Biochemist: Which surface does this antibody Fv cover? Its target is a response regulator receiver domain-containing protein from Tepidamorphaceae.

Target: MFHVVEDDAAVADALVLMLREFDHEVRSYPDAEEFLREARLAGSDTVIVDLALPGMGGGELVRFLETIADPPRVVVISGEPQGELDRHLEGLPKLPVIRKPVDVEDLRRLF

Starting Fv: VH: QVQLQQPGAEVVKPGASVRLSCKASGYTDTRDNINWVKQRPGQGLEWIGNINLRRGSTNHNEKFKSKATLTADTSSSTAYMQLSSLTSDDSAVYYCARPLQFPDFFEYWGQGTTLTVSS VL: DVQMTQSPASLSVSVGETVTITCRASENAPGNVAWYQQKQGKSPQLLVYASLVLGAGVPSRFSGSGSGTQYSLKINSLQSEDFGSYYCQHAKKGRTTFGSGTKLEIK

The predicted pose of the binder on its target:
């Protein structure tokens, strides 16, 4: 199952549609707080996180997810300049990053 | 409905061993760890360790490494903790607990087993 | 393992007051903190997880906050049912440490 944490409804809807075209089960959340309240993570799940979230930042959510027992697969999406991206991910293990705008080939590489 | 079932009380003699059980029912996940927590009368919570019900992998608090042995029966979704060489210091309530959404935070707790070590 | 230094050990307060309980982690603990309430004779109950998220059914007068090594549980407008013991938890990679606890008593 895929979990999409993205506050831009158009981006979230596009990701959901594309993932479903690959026959994946997917759920979206408008911010980190709703994801933390509502998600039920299984060991095989993937969490796609937009770094530019309102409230709890995407980098903060990624850092938390990397420290739980049996962490899920985490994929970062960003439309930010490379300097901001590097700052958000400082100190984290190397994670898959997809630059916006997201296309089908970017998602295909996750499979 | 997620539930953790523990026996209410156990009375044992010093020097003996005891095996406490925690039966999980309801939703389970491959990342589900059953955690064991000790609480002496009037004292705080001490984490003993955990076991993954499917893999059987364990983590222990170093303090309890020689005292507690954690096992699981996957077919019955039951975790066990064996306490050895019992003394009066082992008299306590022992809880089992498990997560739901995130593996490290304990959403569900058993009612606890009151262990009395008495001659 | 991370040590959690919880304070105060006890508080004597009146209904309607605001209470803050603190825990200091021996290392940075981003999102790795939870808070539990235990009423006398009962199992602990999760109040806050991931440092700031309220558990299901937890009243909004409870809030968690903190960053780095400093974390707090705040109770606004204390109610009579809030008396009991409170414990912070650090958890990372399947390993857990509890704070020593805070007993909250009616003044």
């Amino acid at each position: 199952m895929f979990h999409v944490v993205e506050d831009d409804a158009a981006v979230a809807d596009a990701l959901v549609l594309m993932l479903r075209e690959f026959d994946h089960e997917v759920r979206s959340y408008p911010d980190a707080e709703e994801f933390l309240r509502e998600a039920r993570l299984a060991g095989s799940d993937t969490v796609i996180v937009d770094l530019a979230l309102p409230g709890m930042g995407g980098g903060e959510l990624v850092r938390f997810l990397e420290t739980i027992a049996d962490p899920p697969r985490v994929v970062v999406i960003s439309g930010e300049p490379q300097g901001e991206l590097d700052r958000h991910l400082e100190g984290l293990p190397k994670l898959p990053v997809i630059r916006k705008p997201v296309d089908v080939e970017d998602l295909r590489r996750l499979f | 409905q997620v539930q953790l079932q523990q026996p209410g009380a156990e009375v044992v003699k010093p020097g003996a061993s005891v095996r406490l059980s925690c039966k999980a029912s309801g939703y389970t996940d491959t990342r589900d760890n059953i955690n064991w927590v000790k609480q002496r009368p009037g004292q705080g919570l001490e984490w003993i360790g955990n076991i993954n019900l499917r893999r059987g992998s364990t983590n222990h608090n170093e303090k309890f490494k020689s005292k507690a042995t954690l096992t699981a029966d996957t077919s019955s979704s039951t975790a066990y903790m064996q306490l050895s060489s019992l003394t009066s210091d082992d008299s306590a309530v022992y809880y089992c607990a498990r997560p739901l959404q995130f593996p490290d935070f304990f959403e569900y707790w058993g009612q606890g087993t009151t262990l009395t070590v008495s001659s | 393992d991370v040590q959690m230094t919880q304070s105060p050990a006890s508080l004597s307060v009146s209904v309607g007051e605001t209470v803050t309980i603190t825990c200091r982690a021996s290392e940075n603990a981003p999102g790795n903190v939870a808070w539990y309430q235990q009423k006398q004779g009962k199992s602990p109950q999760l109040l806050v997880y991931a440092s700031l998220v309220l558990g299901a059914g937890v009243p909004s007068r409870f809030s968690g906050s903190g960053s780095g090594t400093q974390y707090s549980l705040k109770i606004n407008s204390l109610q009579s049912e809030d008396f009991g013991s409170y414990y912070c938890q650090h958890a990372k990679k399947g390993r857990t440490t509890f704070g020593s606890g805070t007993k909250l008593e009616i003044k």

Structural biologist: It covers two target helices, one bearing Leu36 and Arg37, the other Phe64 and Thr67, plus the loop after each. All structures and binding outcomes here come from computation, not measurement. Numbering is sequential along each chain, and residues without a heavy-chain or light-chain label are the target's.

Biochemist: What does heavy-chain Q101I with light-chain N32S do?

Structural biologist: Predicted affinity falls sharply. In the parent, heavy-chain Gln101 hydrogen-bonds to the backbone of Arg37 and Ala39, and light-chain Asn32 to Thr67. Isoleucine's side chain cannot make such bonds, but the variant has no reliable pose, and neither edit can be singled out.

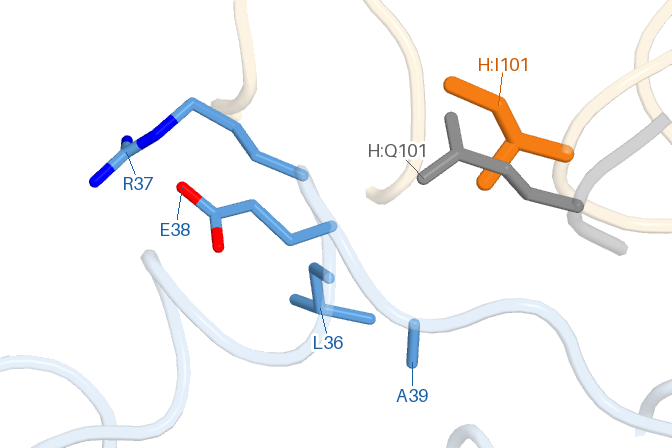
Heavy-chain Q101I near target Arg37 and Ala39, with the old side chain gray, the new orange and target residues blue. Each close-up shows one of several predicted models, with close polar atoms joined by dashes; a bond that most other predictions lack is treated as absent in the text.

Biochemist: And heavy-chain T30I with light-chain A50T?

Structural biologist: The pair is predicted to be neutral, so the parent stays. Heavy-chain Ile30 only grazes Gly43 and Asp70, while light-chain Thr50 rests against Leu36 and Phe64 as alanine did. A small branched side chain apparently fits there.

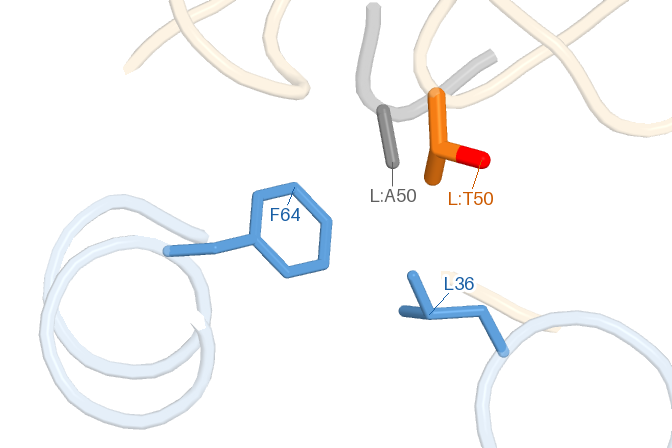
Light-chain A50T beside target Leu36 and Phe64.

Biochemist: What about heavy-chain R31Y/N33D?

Structural biologist: Predicted affinity hardly moves. Neither original CDR-H1 residue has a steady contact. The aspartate gains none, and the tyrosine merely brushes Leu41 and Ala69.

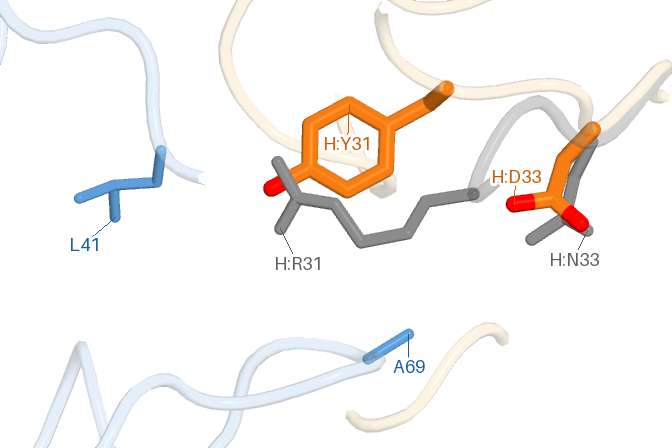
Heavy-chain R31Y/N33D with target Leu41 and Ala69, the old binder overlaid on the new pose.

Biochemist: How does heavy-chain Q101K/D104E fare?

Structural biologist: It is predicted to bind better and becomes the parent. In CDR-H3, heavy-chain Lys101 loses the bond to Ala39 but keeps the one to Arg37's backbone and now packs against that residue. Heavy-chain Glu104 retains the bond to Ala69's backbone and adds contact with Ile68. Longer side chains may supply packing alongside hydrogen bonding, though the credit cannot be divided.

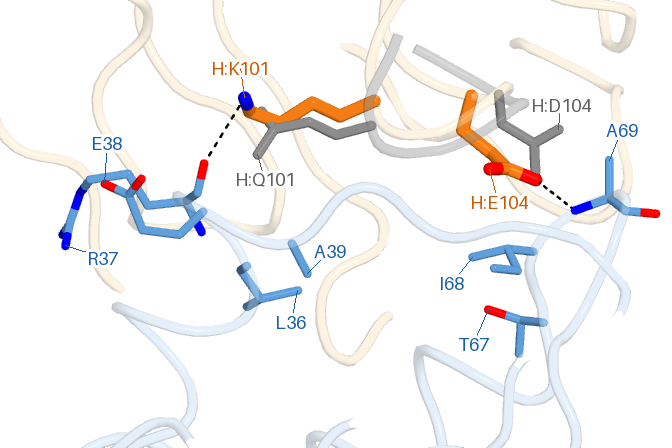
Heavy-chain Q101K/D104E with target Arg37, Ala39, Ile68 and Ala69.

Biochemist: And light-chain P30H/A91S?

Structural biologist: The modelled interaction gets much stronger, and both edits carry forward. In CDR-L1, proline lay against Glu60 and Arg63, whereas histidine lies against Arg63 and Thr67. In CDR-L3, serine just reaches Thr67, where alanine had no steady contact. Polar side chains may suit this polar patch, but CDR-H3 contacts also shift, so the cause is uncertain.

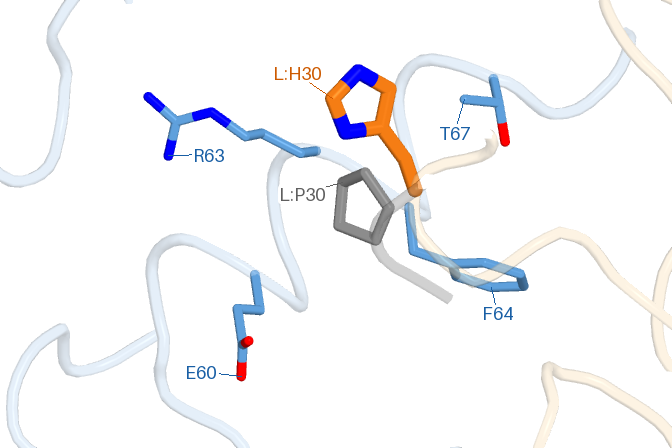
Light-chain P30H with target Glu60, Arg63 and Thr67.

Biochemist: What happens with heavy-chain R31N/P103W?

Structural biologist: It is level with the parent by the score and is not kept. Tryptophan replaces proline's contacts on Ile68 and Ala69 with a broad hydrophobic set: Phe35, Leu36, Leu41, Phe64, Leu65 and Ile68. However, heavy-chain Phe102 loses Leu36 and Phe64, and asparagine lacks the bond arginine makes to Leu41's backbone in this parent. Gains and losses may cancel.

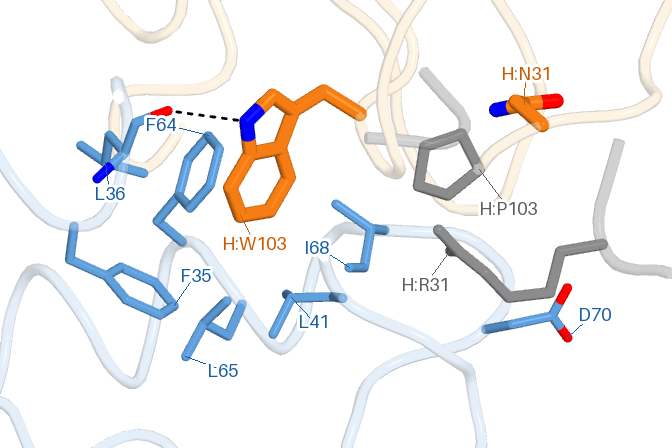
Heavy-chain R31N/P103W with target Phe35, Leu36, Leu41 and Phe64.

Biochemist: And light-chain H30M/K93F?

Structural biologist: It is predicted to be strongly deleterious. Methionine keeps histidine's partners. Phenylalanine preserves the backbone-to-backbone bond with Thr67 but loses lysine's bond to the Glu66 backbone. That missing donor could matter, as could the loss of histidine's polarity.

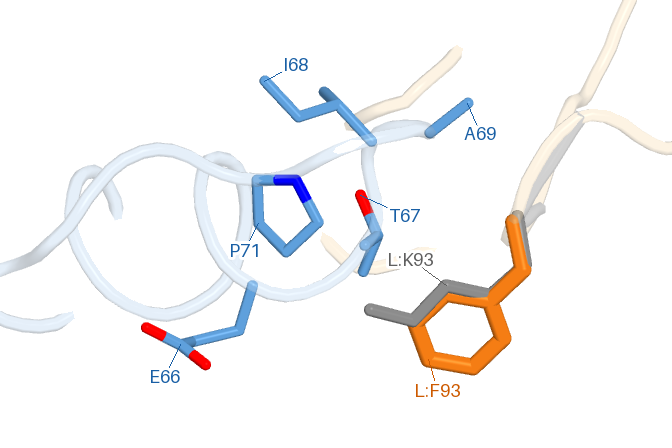
Light-chain K93F with target Glu66 and Thr67.

Biochemist: What about light-chain A50W/K93Q?

Structural biologist: Predicted binding is far worse, with no dependable pose. Light-chain Ala50, in CDR-L2, sits against Leu36 and Phe64, where tryptophan may lack room. Replacing the lysine could also disturb the bond to Glu66.

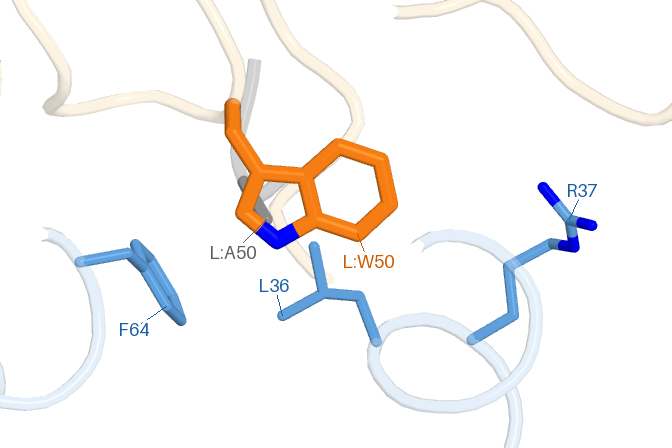
Light-chain A50W with target Leu36, Arg37 and Phe64.

Biochemist: How about heavy-chain R55D/K101G/E104D with light-chain N32A?

Structural biologist: Together they are predicted to be neutral, and the parent stands. Heavy-chain position 55 has no steady contact either way, glycine gives up the packing on Arg37, and heavy-chain Asp104 still bonds to Ala69's backbone. Light-chain Ala32 stays on Phe64 and trades a hydrogen bond to Thr67 for packing. Neither the lysine nor the asparagine seems indispensable.

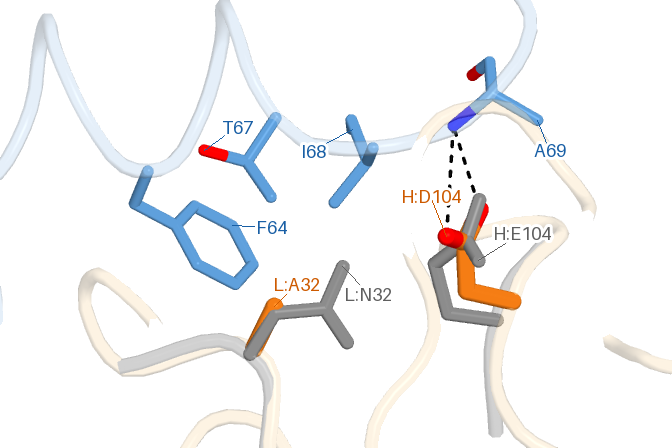
Heavy-chain E104D and light-chain N32A with target Phe64, Thr67, Ile68 and Ala69.

Biochemist: And light-chain A50L/G94R?

Structural biologist: The modelled interaction gets much weaker, and the placement is uncertain. Leucine may crowd Leu36 and Phe64 where alanine fitted. Arginine also adds bulk and charge where glycine only skimmed Ala69.

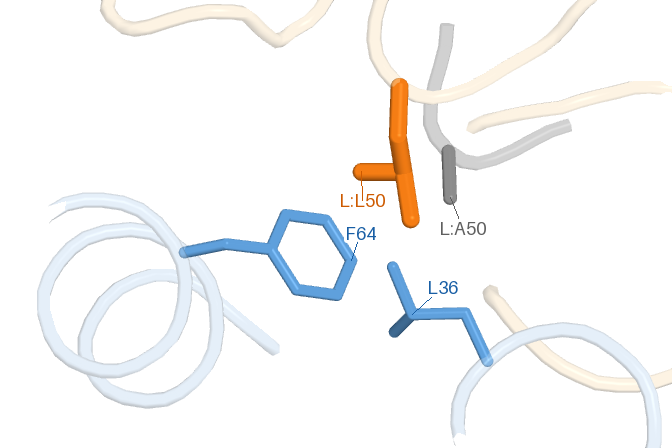
Light-chain A50L with target Leu36 and Phe64.

Biochemist: What does heavy-chain F102Y with light-chain K93R do?

Structural biologist: Predicted affinity falls. Tyrosine keeps phenylalanine's packing on Leu36, Leu41 and Phe64 and adds a bond to Leu36's backbone. Arginine keeps lysine's bonds and adds a salt bridge with Glu66. Heavy-chain Pro103 loses Ile68, but overall the contacts do not explain the decline.

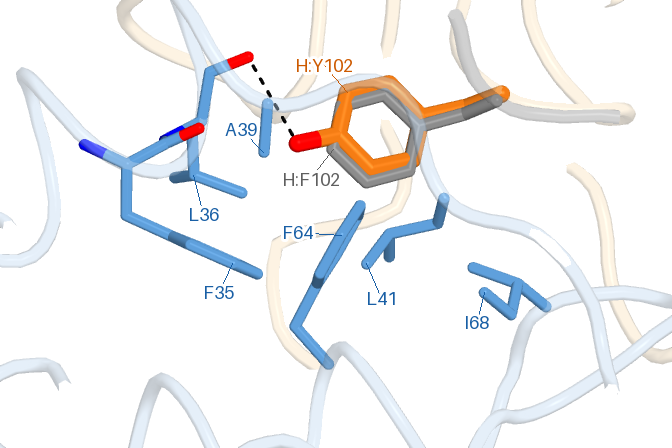
Heavy-chain F102Y with target Leu36, Leu41 and Phe64.

Biochemist: And heavy-chain F102N with light-chain V53D?

Structural biologist: That variant is far inferior by the score and has no trustworthy pose. Both original side chains cover Leu36, with the valine also against Arg37. Polar replacements probably suit that largely hydrophobic patch poorly, even with a positive charge near the aspartate.

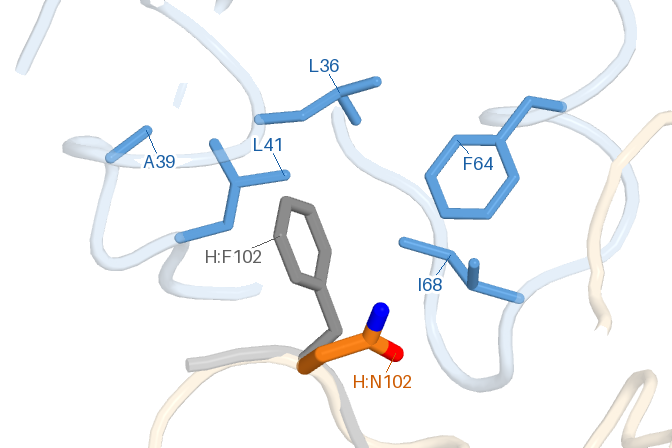
Heavy-chain F102N with target Leu36, Leu41 and Phe64, the variant overlaid on the parent's pose.

Biochemist: What about heavy-chain F102Y with light-chain V53T?

Structural biologist: It is predicted to bind far worse. Tyrosine makes the same contacts as in the earlier F102Y variant, while threonine keeps Arg37 but loses Leu36. The steeper fall here suggests that valine's hydrophobic contact matters, since threonine has nearly its shape but swaps a methyl for a hydroxyl.

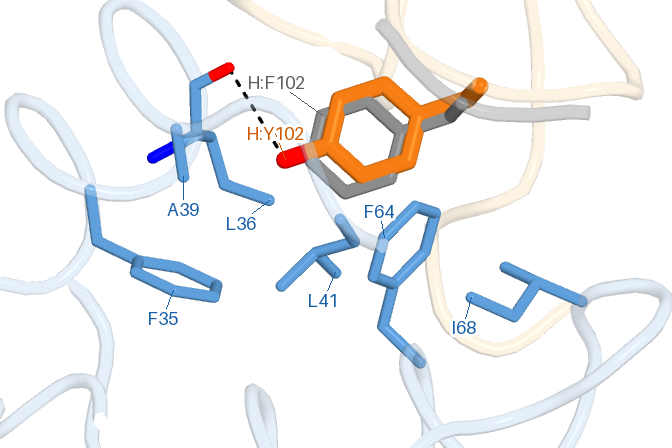
Heavy-chain F102Y amid target Phe35, Leu36, Leu41 and Phe64.

Biochemist: How does heavy-chain R31I/R55K fare?

Structural biologist: Predicted affinity is essentially unchanged, and neither edit is kept. Isoleucine drops arginine's bond to Leu41's backbone, apparently at little cost, and heavy-chain position 55 still has no steady partner.

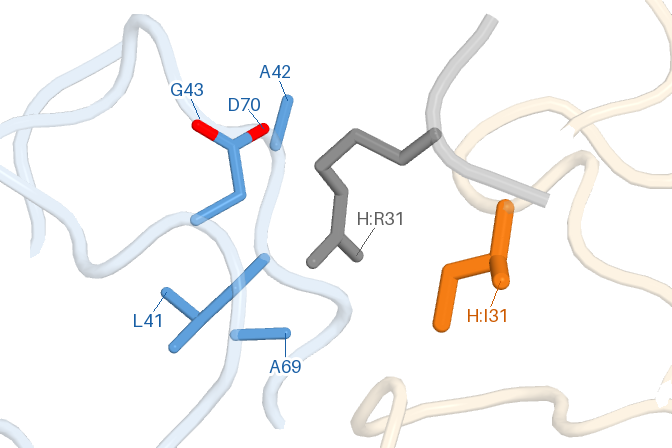
Heavy-chain R31I with target Leu41, Ala69 and Asp70.

Biochemist: And light-chain N32D/K92L?

Structural biologist: This is predicted to be neutral, leaving the parent in place. Aspartate preserves asparagine's contact with Phe64 and bond to Thr67, and leucine settles against Thr67, which lysine scarcely reached. Heavy-chain Glu104 loses its bond to Ala69, perhaps offsetting that gain.

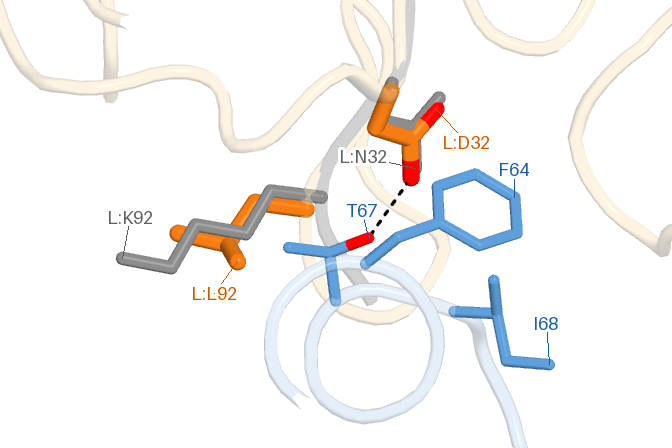
Light-chain N32D/K92L with target Phe64, Thr67 and Ile68.

Biochemist: What happens with heavy-chain L100H and light-chain A50Q?

Structural biologist: Predicted affinity drops steeply, and no clear pose emerges. In the parent, the leucine leans on Arg40 and the alanine on Leu36 and Phe64. Glutamine may be too long for that spot, though histidine could share the blame.

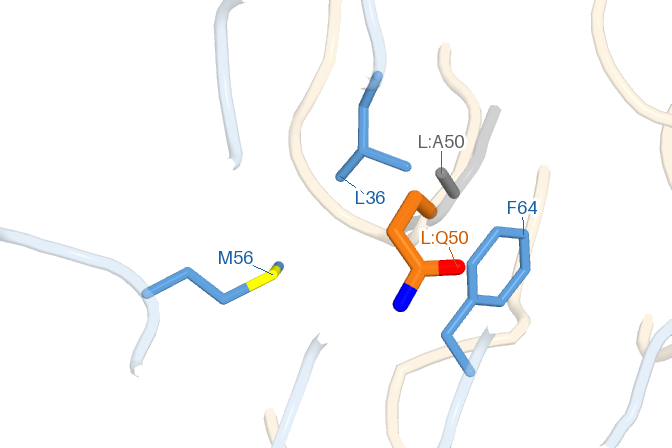
Light-chain A50Q with target Leu36, Met56 and Phe64.

Biochemist: And heavy-chain K101E/P103L with light-chain A50P/G94F?

Structural biologist: The set is predicted to be strongly deleterious, with no reliable pose to interpret. Glutamate reverses the charge beside Arg37, and proline may distort CDR-L2 next to Leu36 and Phe64. The other two edits add bulk near Ala69. Any of these could contribute.

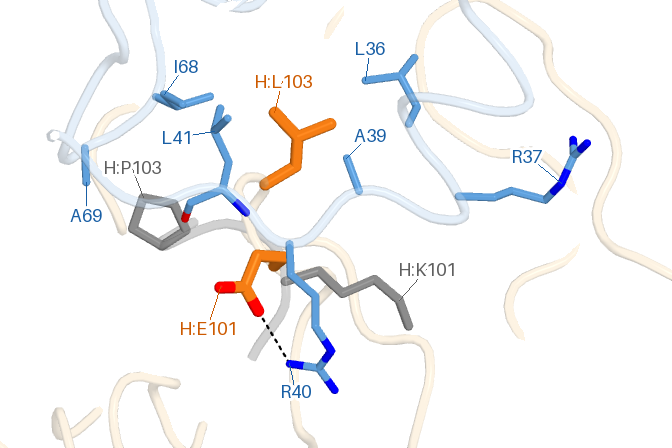
Heavy-chain K101E/P103L with target Arg37, Ile68 and Ala69.

Biochemist: What about heavy-chain P103L with light-chain G31S/L52I/G94L?

Structural biologist: Predicted affinity rises, and this becomes the parent. Heavy-chain Leu103 leaves proline's partners, Ile68 and Ala69, for Phe64, while heavy-chain Phe102 releases Leu36 and Phe64. Three marginal positions engage: light-chain Ser31 hydrogen-bonds to Glu60 through backbone and side chain, light-chain Ile52 packs against Glu33 and Met56, and light-chain Leu94 covers Ala69. A better-filled rim may explain the gain, but no edit is isolated.

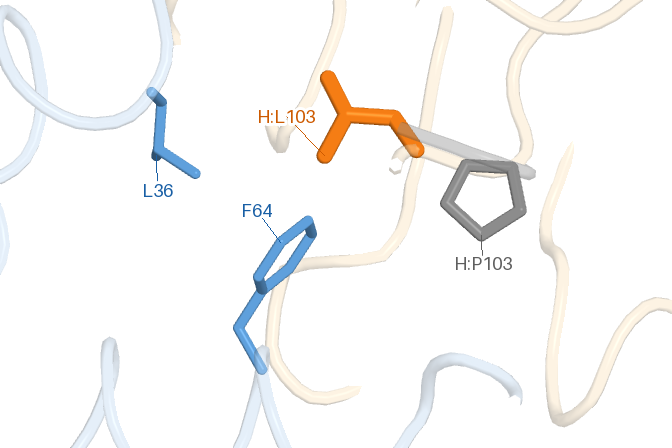
Heavy-chain P103L with target Leu36 and Phe64, the old binder overlaid on the new pose.

Biochemist: Which design is best overall?

Structural biologist: That one, which is predicted to bind far better than the start and has a confidently modelled interface. It carries heavy-chain Q101K/P103L/D104E and light-chain P30H/G31S/L52I/A91S/G94L.

Final Fv: VH: QVQLQQPGAEVVKPGASVRLSCKASGYTDTRDNINWVKQRPGQGLEWIGNINLRRGSTNHNEKFKSKATLTADTSSSTAYMQLSSLTSDDSAVYYCARPLKFLEFFEYWGQGTTLTVSS VL: DVQMTQSPASLSVSVGETVTITCRASENAHSNVAWYQQKQGKSPQLLVYASIVLGAGVPSRFSGSGSGTQYSLKINSLQSEDFGSYYCQHSKKLRTTFGSGTKLEIK

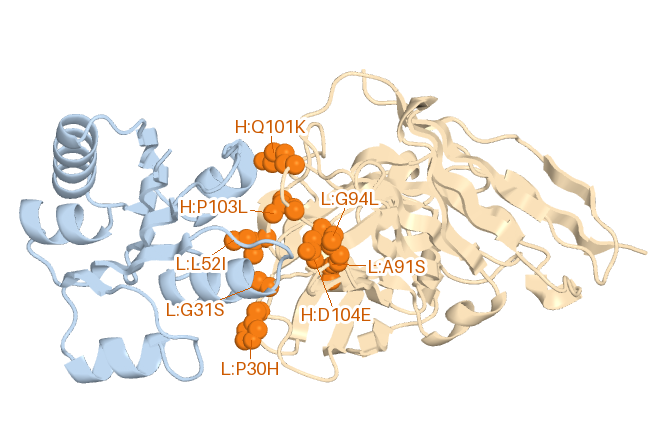
The whole final complex, target pale blue and binder pale orange, with side chains that differ from the start as orange spheres.

Biochemist: So what does this target want from a binder?

Structural biologist: The predictions favor a hydrophobic center. Heavy-chain Phe102 lies against Phe35, Ala39, Leu41 and Ile68, heavy-chain Leu103 and heavy-chain Phe105 cover Phe64, and light-chain Val53 covers Leu36. Light-chain position 50 does best with something small, alanine or threonine.

Around that center, they favor hydrogen bonds to the target's backbone, from heavy-chain Lys101 to Leu36 and Arg37, heavy-chain Glu104 to Ala69, and light-chain Lys93 to Glu66 through Ile68. Polar residues at light-chain positions 30 to 32 meet Glu60, Arg63 and Thr67, although the third also tolerates alanine. Aliphatic side chains at light-chain positions 52 and 94 fill the rim.

They disfavor large residues or proline at light-chain position 50, polar ones at light-chain position 53, and replacing heavy-chain Phe102 or light-chain Lys93. Each of these preferences is inferred from edits made in combination.